# Designing a minibinder for a tortoise receptor phosphatase

The target is receptor-type tyrosine-protein phosphatase V-like, from Testudinidae.

Target sequence: MLPAVTRNQSLGPGLEKPLAPPGVSLSSQGSTSTLHAHWKEVAGAGYVVTLYSLEPAALVKNSSEVGGVTNLTYEGLSPGTHYAFVISTVAGPYASPPLRITNWTYPSPVEELSLSNQGQSTSLHASWKGAAASRVNYSGVLLEARSQAWLRNVTVGENCSNITFQGLSPGRQYTLEMAAVAGPYRSPVRTATDWTCEWRPLSCTRLSPEPAVAWAV

Starting binder: SKEIKRIIKALKEEKEGFEHLLKIFEKAIKEGKLSKEELREIKESGKIIEKVFIKEIKEEIKELEEELKKQ

Predicted structure:
Amino acid sequence: MLPAVTRNQSLGPGLEKPLAPPGVSLSSQGSTSTLHAHWKEVAGAGYVVTLYSLEPAALVKNSSEVGGVTNLTYEGLSPGTHYAFVISTVAGPYASPPLRITNWTYPSPVEELSLSNQGQSTSLHASWKGAAASRVNYSGVLLEARSQAWLRNVTVGENCSNITFQGLSPGRQYTLEMAAVAGPYRSPVRTATDWTCEWRPLSCTRLSPEPAVAWAV
Amino acid sequence: SKEIKRIIKALKEEKEGFEHLLKIFEKAIKEGKLSKEELREIKESGKIIEKVFIKEIKEEIKELEEELKKQ
């Protein structure tokens, strides 16, 4: 937020432009699909407001609001998405400079998370449903299930829907905890658990695992 | 002088955000999916952004840049 630099100027003696509304906020309040905009009333003024998404860039809604309105709720928004809210006061032929703030909706939890040994004794393959509508990253940890010892960090980008963990011990149970990340927000974690095969996996054979290698972050 | 430079940078970023919004308005108008009332409102909103804000922020940046030269 900019320091106390004002753009509102008097038009001359006895005339004043409307001021931008004080106390402007934009918050999802933990929601994946709504944003709540709030501001303090400016006496004698109406408002012009806009909500738009940043990536992808798209108008959500532009509207004029009468005096006395001090909040709006935007519904049907995409999860894990960065939005901008712009507001100006209007009074007759005069308008304030617009004020712009941004925030994110919360990302949705990872869906269809699975962890499978795919016939391997020293690797596990994780996969999940790719996020079609939002530009989220994924963050998680791989743990040994019995001890809960932290083994690996996972960080992957928005276009990735699977990863393979190498260098694991045979016959051990592992748990993957995974969250979607959008801006400063994380989804609730989802978990998946599986065993690596024993060192002699008669029923767990894999000839050519798909290449995707986990690395520490 | 460091604070002045920081303020100038923030103002330029804010100006870019509003210029981006004007392009979004242009795209929405071109796509032809807006009602007659929505078109009127979006054009009024664009006038406020262009004439009231971008002009004023440019002037403020210019004034701060001149102040920086004195230091």
């Amino acid at each position: 937020m900019l320091p106390a630099v004002t753009r509102n100027q008097s038009l001359g003696p006895g005339l004043e432009k409307p001021l931008a509304p004080p106390g402007v906020s934009l918050s999802s309040q933990g929601s994946t699909s709504t944003l709540h905009a709030h501001w303090k009333e400016v006496a004698g003024a109406g408002y012009v407001v806009t909500l738009y998404s940043l990536e992808p860039a798209a108008l959500v809604k532009n509207s004029s609001e009468v005096g006395g309105v001090t909040n709006l709720t935007y519904e049907g928004l995409s999860p894990g998405t960065h939005y901008a809210f712009v507001i100006s006061t209007v009074a007759g032929p005069y308008a304030s400079p617009p004020l712009r703030i941004t925030n994110w909706t919360y990302p949705s939890p990872v869906e269809e998370l699975s962890l499978s040994n795919q016939g391997q004794s020293t690797s596990l393959h994780a996969s999940w449903k790719g996020a079609a509508a939002s530009r989220v990253n994924y963050s998680g940890v791989l743990l040994e299930a019995r001890s809960q010892a932290w083994l690996r960090n996972v960080t992957v980008g928005e276009n990735c829907s699977n990863i393979t963990f190498q260098g694991l011990s045979p016959g051990r149970q592992y748990t993957l905890e995974m969250a979607a990340v959008a801006g400063p927000y994380r989804s609730p974690v989802r978990t998946a658990t599986d065993w690596t095969c024993e060192w002699r996996p008669l029923s767990c054979t894999r000839l050519s695992p798909e290449p995707a290698v986990a690395w520490a972050v | 002088s460091k604070e002045i430079k920081r303020i100038i940078k923030a103002l330029k970023e804010e100006k870019e955000g509003f210029e981006h919004l004007l392009k979004i308005f242009e795209k929405a108008i071109k796509e032809g999916k807006l009602s007659k009332e929505e078109l009127r409102e979006i054009k009024e909103s664009g006038k406020i952004i262009e004439k009231v804000f971008i002009k004023e922020i440019k002037e403020e940046i210019k004034e701060l840049e001149e102040e920086l030269k004195k230091q």

Every structure and binding effect here is a model's prediction, not a measurement.

## L11Y/E14M

The binder's Leu11 grazes target Arg7, and its Glu14 forms a salt bridge with that arginine. What do tyrosine and methionine do here?

Result: Predicted affinity decreases sharply, and the model cannot place the variant reliably. Losing the charge pair may contribute. The starting design remains the baseline, the best so far.

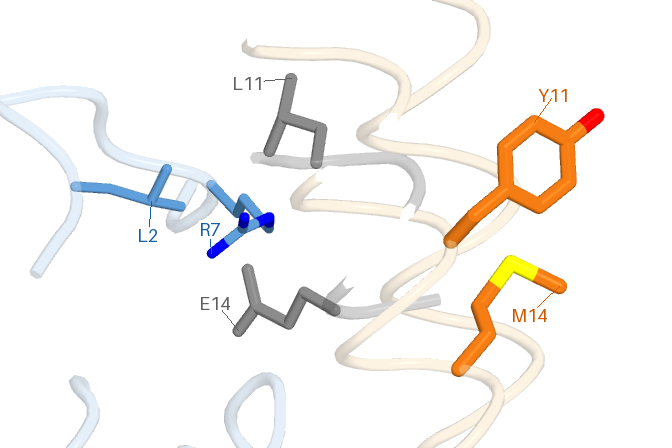
L11Y/E14M laid onto the earlier pose near target Leu2 and Arg7, with old side chains gray, new ones orange and target residues blue. Only one of the repeated predictions is pictured each time, with dashes for its possible hydrogen bonds; only those that persist from model to model count as bonds in the text.

## H20E/L34W/E41L

Binder His20 brushes target Leu54 and Ala57, loop residue Leu34 has no steady partner, and Glu41 skims target Asn62, Ser63 and Ser64. How does this trio of swaps fare?

Result: Computed binding goes up, making this the baseline. Glu20 pairs with target Arg100, Trp34 rests on Leu59, and Leu41 covers Val48 and Asn62 through Ser64. Binder Ile42 also reaches Leu59, though Gly17 and Phe18 lose contacts. Burying more nonpolar surface probably helps, but the credit cannot be divided.

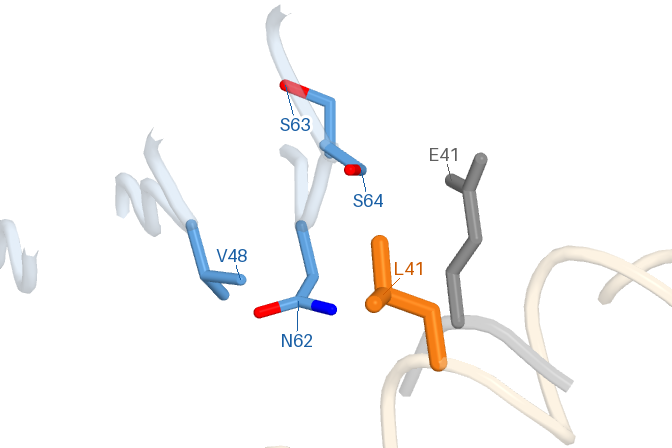
E41L beside target Val48, Asn62, Ser63 and Ser64.

## E14M/L41F/E56I

Binder Glu14 now lacks a steady contact, Leu41 fits against target Val48 and Asn62 through Ser64, and Glu56 grazes target Lys17. What follows from greasier side chains?

Result: The calculation strongly disfavors the variant and finds no dependable pose. Phenylalanine may crowd the strand, though E14M is also shared with the earlier loss.

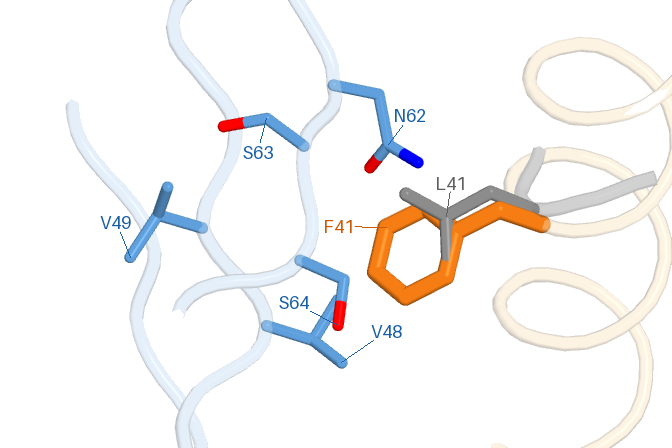
L41F laid onto the earlier pose near target Val48 and Asn62 through Ser64.

## F25L/E56K

Binder Phe25 lies on target Thr50, Leu59 and Asn62, while Glu56 is near target Lys17. What happens with a smaller hydrophobe and a reversed charge?

Result: The variant is less likely to bind, by the model. Leu25 keeps only target Leu59, and Lys56 has no steady partner. The pose shifts, taking binder Ile48 off Ala95 and Phe53 off Pro97, which may explain the decline.

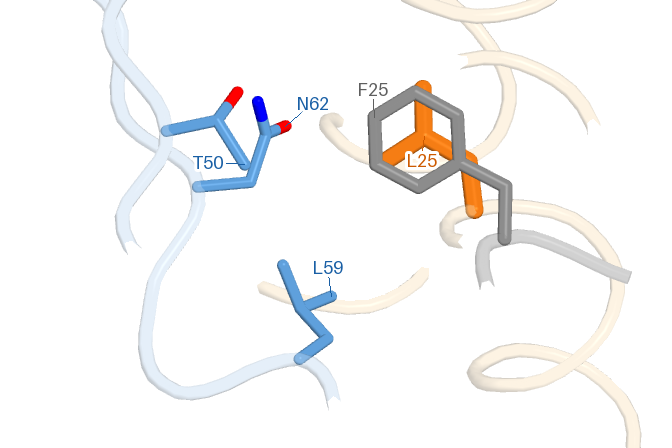
F25L beside target Thr50, Leu59 and Asn62.

## F53H/E56R

Binder Phe53 sits on target Pro97 and Pro98, a helical turn from Glu56. How do histidine and arginine compare?

Result: These swaps are expected to reduce affinity. His53 keeps both prolines and hydrogen-bonds to the target's Ser96 backbone. Arg56 meets Pro97 but approaches the like-charged Lys17. Repulsion or the smaller, more polar ring could outweigh the new bond.

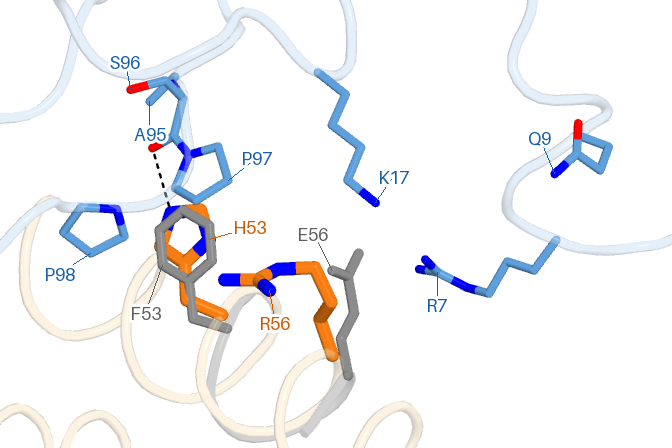
F53H/E56R near target Lys17, Ser96, Pro97 and Pro98.

## E14Q/L21K/I48R

Binder Leu21 contacts target Tyr52 and Val86, Ile48 contacts Ala95, and Glu14 has no lasting partner. What if all three change, adding positive charge?

Result: Computed binding goes down steeply, with no reliable pose. Burying charges against nonpolar surface is a likely cost.

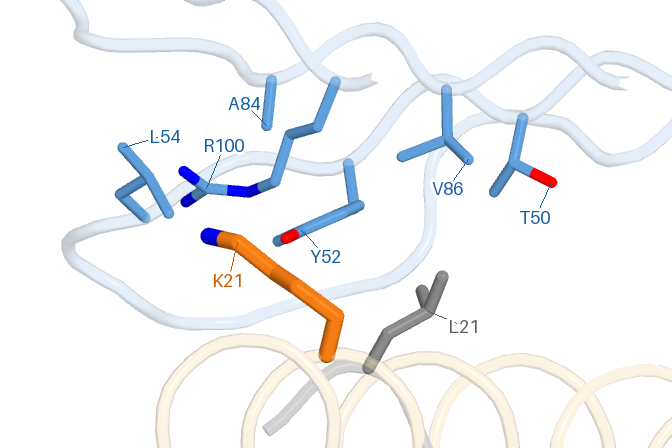
L21K laid onto the earlier pose near target Tyr52, Val86 and Arg100.

## L21R/I24L/I42M

Binder Leu21 touches target Tyr52 and Val86, Ile24 touches Tyr52, Ala57 and Leu59, and Ile42 touches Leu59 and Asn62. What comes of one arginine and two conservative swaps?

Result: By the model, binding is far less likely, and the pose is uncertain. A positive charge at binder position 21 is again a suspect, though never tested alone.

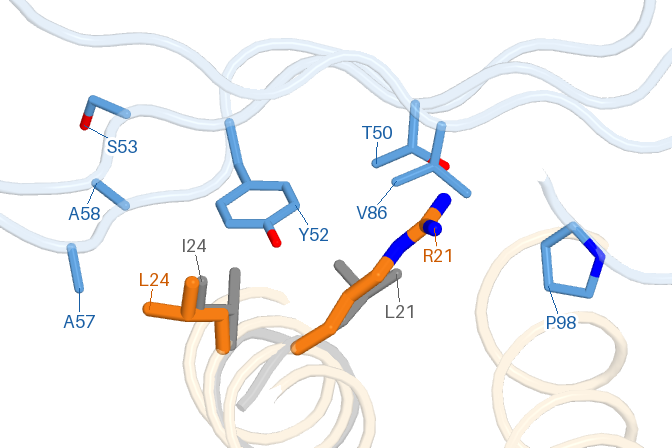
L21R/I24L laid onto the earlier pose near target Tyr52, Ala57 and Val86.

## L11F/E56Q

Binder Leu11 has no steady contact, and Glu56 only brushes target Lys17. Do a ring and a neutral amide matter?

Result: Predicted affinity is about unchanged, so the baseline stays. Neither new residue engages the target steadily, suggesting that both lie at the margin here.

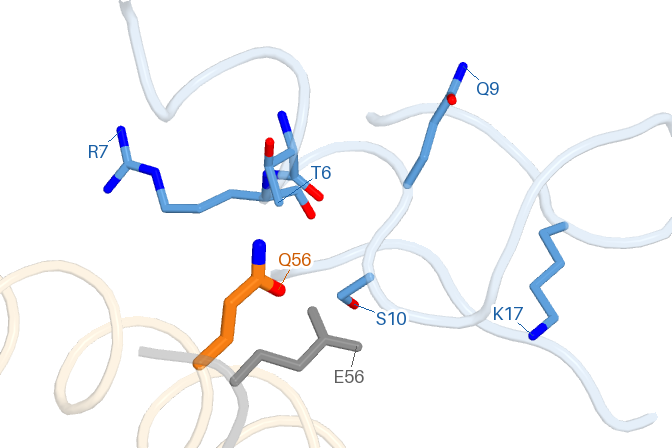
E56Q near target Arg7, Gln9 and Lys17.

## F53Y/E60Y

Binder Phe53 rests on target Pro97 and Pro98, and Glu60 forms a salt bridge with Arg7. What do two tyrosines do?

Result: The calculation favors this variant, which becomes the baseline. Tyr53 keeps both prolines, which suit aromatic faces, and binder Phe18 regains target Val86. Tyr60 gives up the salt bridge without finding a partner. The contacts do not clearly explain the gain.

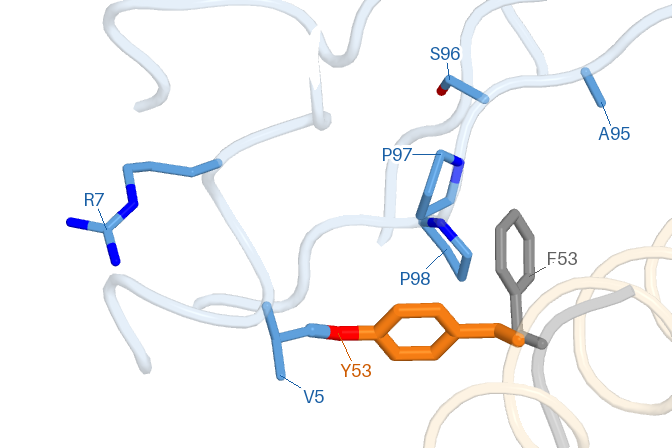
F53Y beside target Pro97 and Pro98.

## F25Y/E56Q

Binder Phe25 spans target Thr50, Leu59 and Asn62, while Glu56 now has no steady contact. What do an added hydroxyl and a neutral amide bring?

Result: Computed binding holds about level, and neither swap is kept. Tyr25 packs against and hydrogen-bonds to target Thr50 but leaves the other two, perhaps an even trade. Gln56 grazes target Gln9, and binder Ile42 gains a backbone hydrogen bond with Asn62.

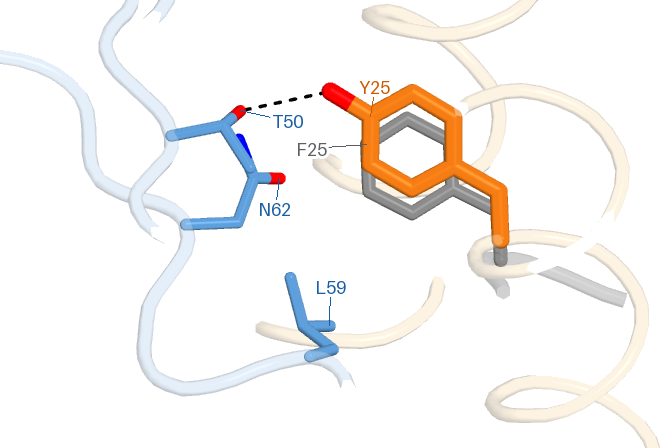
F25Y beside target Thr50, Leu59 and Asn62.

## A10L/E20D/K27A

Binder Ala10 has no steady partner, Glu20 now only skims target Leu54, Ala57 and Arg100, and Lys27 brushes Ala57. Does resizing them register?

Result: Little change in affinity is expected, and the baseline stands. None of the new residues holds a contact, although binder Ala28 settles on target Leu59. These positions seem peripheral.

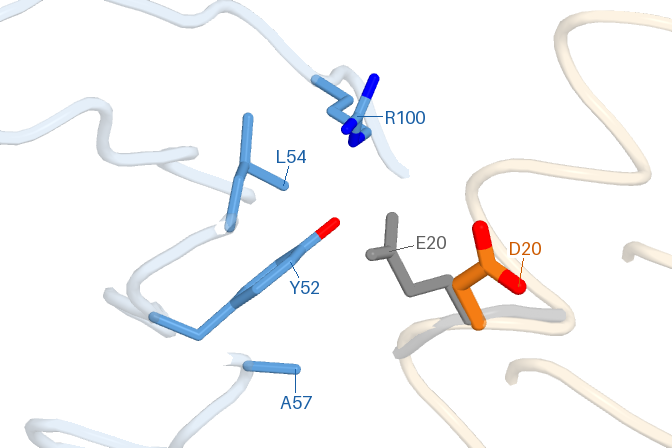
E20D near target Leu54, Ala57 and Arg100.

## L21F/F25E/E56R

Binder Leu21 lies on target Tyr52 and Val86, Phe25 lies on Thr50, Leu59 and Asn62, and Glu56 is unpaired. What if the ring moves a turn and charges change?

Result: The model rates binding about equally likely, so nothing carries forward. Phe21 adds target Ala84 and Arg100, Glu25 hydrogen-bonds to Tyr52, and Arg56 grazes Pro97. Binder Glu14 pairs with Arg100, while Leu41 and Ser45 lose contacts with Asn62. Wider packing at position 21 may offset the missing ring.

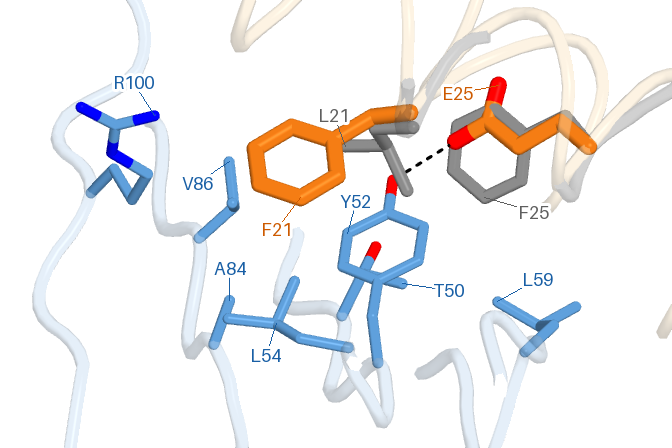
L21F/F25E near target Thr50, Tyr52, Ala84, Val86 and Arg100.

## G17S/K27V

Binder Gly17 makes a backbone hydrogen bond with target Tyr52, and Lys27 barely reaches Ala57. How do serine and valine fare?

Result: Predicted affinity increases, and both swaps enter the baseline. Ser17 nestles against target Arg100, Val27 has no steady contact, and binder Glu56 regains its starting salt bridge with target Lys17. Replacing glycine may also steady the helix, but neither swap is isolated.

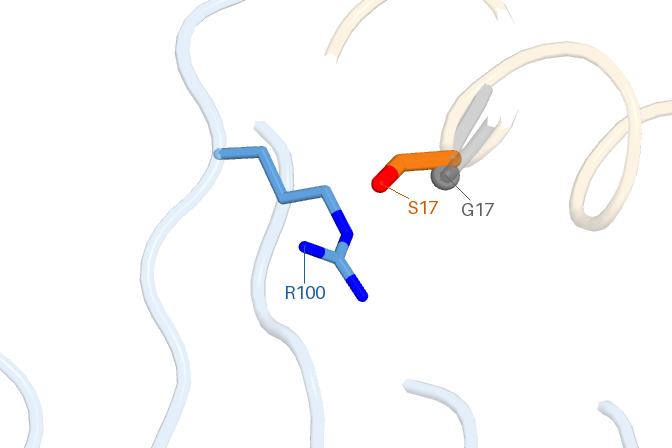
G17S beside target Arg100.

## S17V/A28I

Binder Ser17 touches target Arg100, and Ala28 touches Leu59. What do larger, branched side chains do?

Result: The pair is expected to reduce affinity greatly, and no reliable pose emerges. One or both sites probably lack room.

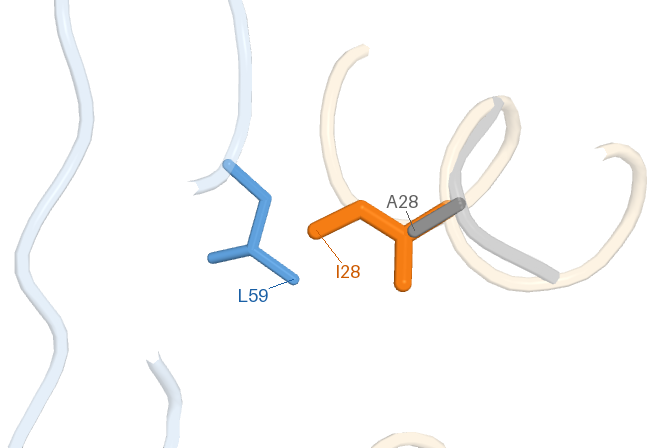
A28I laid onto the earlier pose beside target Leu59.

## Y53D/E56Q

Binder Tyr53 covers target Pro97 and Pro98, and Glu56 pairs with target Lys17. What happens with aspartate and glutamine?

Result: Computed binding goes down drastically, leaving the pose unresolved. Earlier baselines tolerate E56Q, albeit without this salt bridge to lose, so trading the ring for a short acid is the likelier cause.

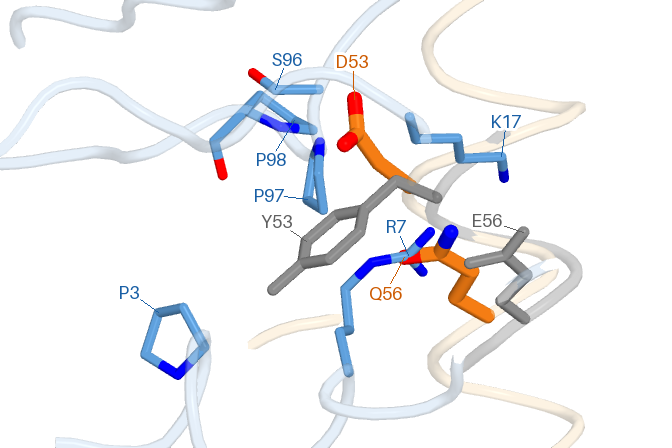
Y53D/E56Q laid onto the earlier pose near target Lys17, Pro97 and Pro98.

## F25Q/L41E

Binder Phe25 contacts target Thr50, Leu59 and Asn62, and Leu41 lies along Asn62 through Ser64. Can polar side chains serve here?

Result: The variant is disfavored by the calculation. Gln25 only brushes target Thr50 and Asn62, while Glu41 hydrogen-bonds to the Ser63 and Ser64 backbone. These bonds and new contacts elsewhere apparently do not repay the lost hydrophobic packing.

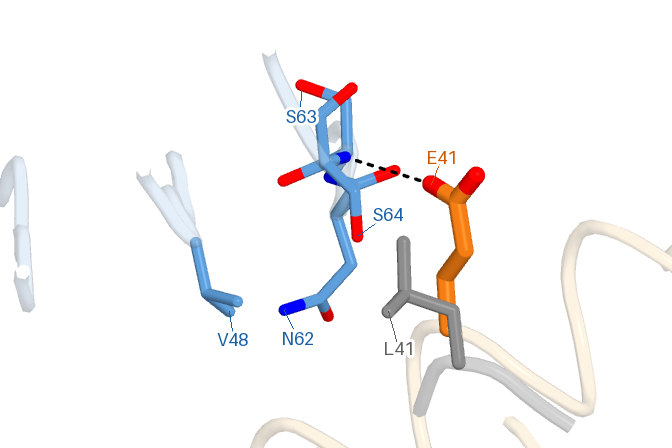
L41E beside target Val48, Asn62, Ser63 and Ser64.

## What this target wants

The best design carries G17S/H20E/K27V/L34W/E41L/F53Y/E60Y. It has a confidently modelled interface and far higher predicted affinity than the start.

Final binder: SKEIKRIIKALKEEKESFEELLKIFEVAIKEGKWSKEELRLIKESGKIIEKVYIKEIKEYIKELEEELKKQ

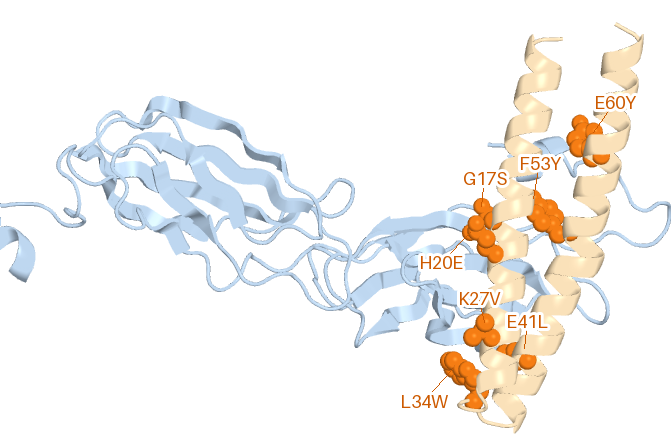
The final complex, with the target pale blue, the binder pale orange and side chains that differ from the start as orange spheres.

The predictions favor broad hydrophobic coverage of the target's strands. On the binder's first helix, Phe18 and Leu21 cover target Val86, while Leu21 and Ile24 cover Tyr52. Binder Ile24, Phe25, Ala28, Trp34 and Ile42 surround target Leu59. Position 21 tolerates phenylalanine in one combination, and position 25 accepts either phenylalanine or tyrosine.

On the second helix, the model prefers leucine at 41 along target Asn62 through Ser64, and tyrosine or phenylalanine at 53 against Pro97 and Pro98. Binder Ile48 and Ile49 extend the packing to target Ala95 and Pro98. Binder Ser45 hydrogen-bonds to Asn62, and Glu56 pairs with target Lys17, though that salt bridge comes and goes.

Because swaps come in groups, the cautions are inferences. The predictions favor keeping binder positions 17 and 28 small, and retaining Glu14, since every variant replacing it loses its pose. They argue against positive charge at 21 or 48, aspartate at 53, phenylalanine at 41, and trading hydrophobic packing for an extra hydrogen bond.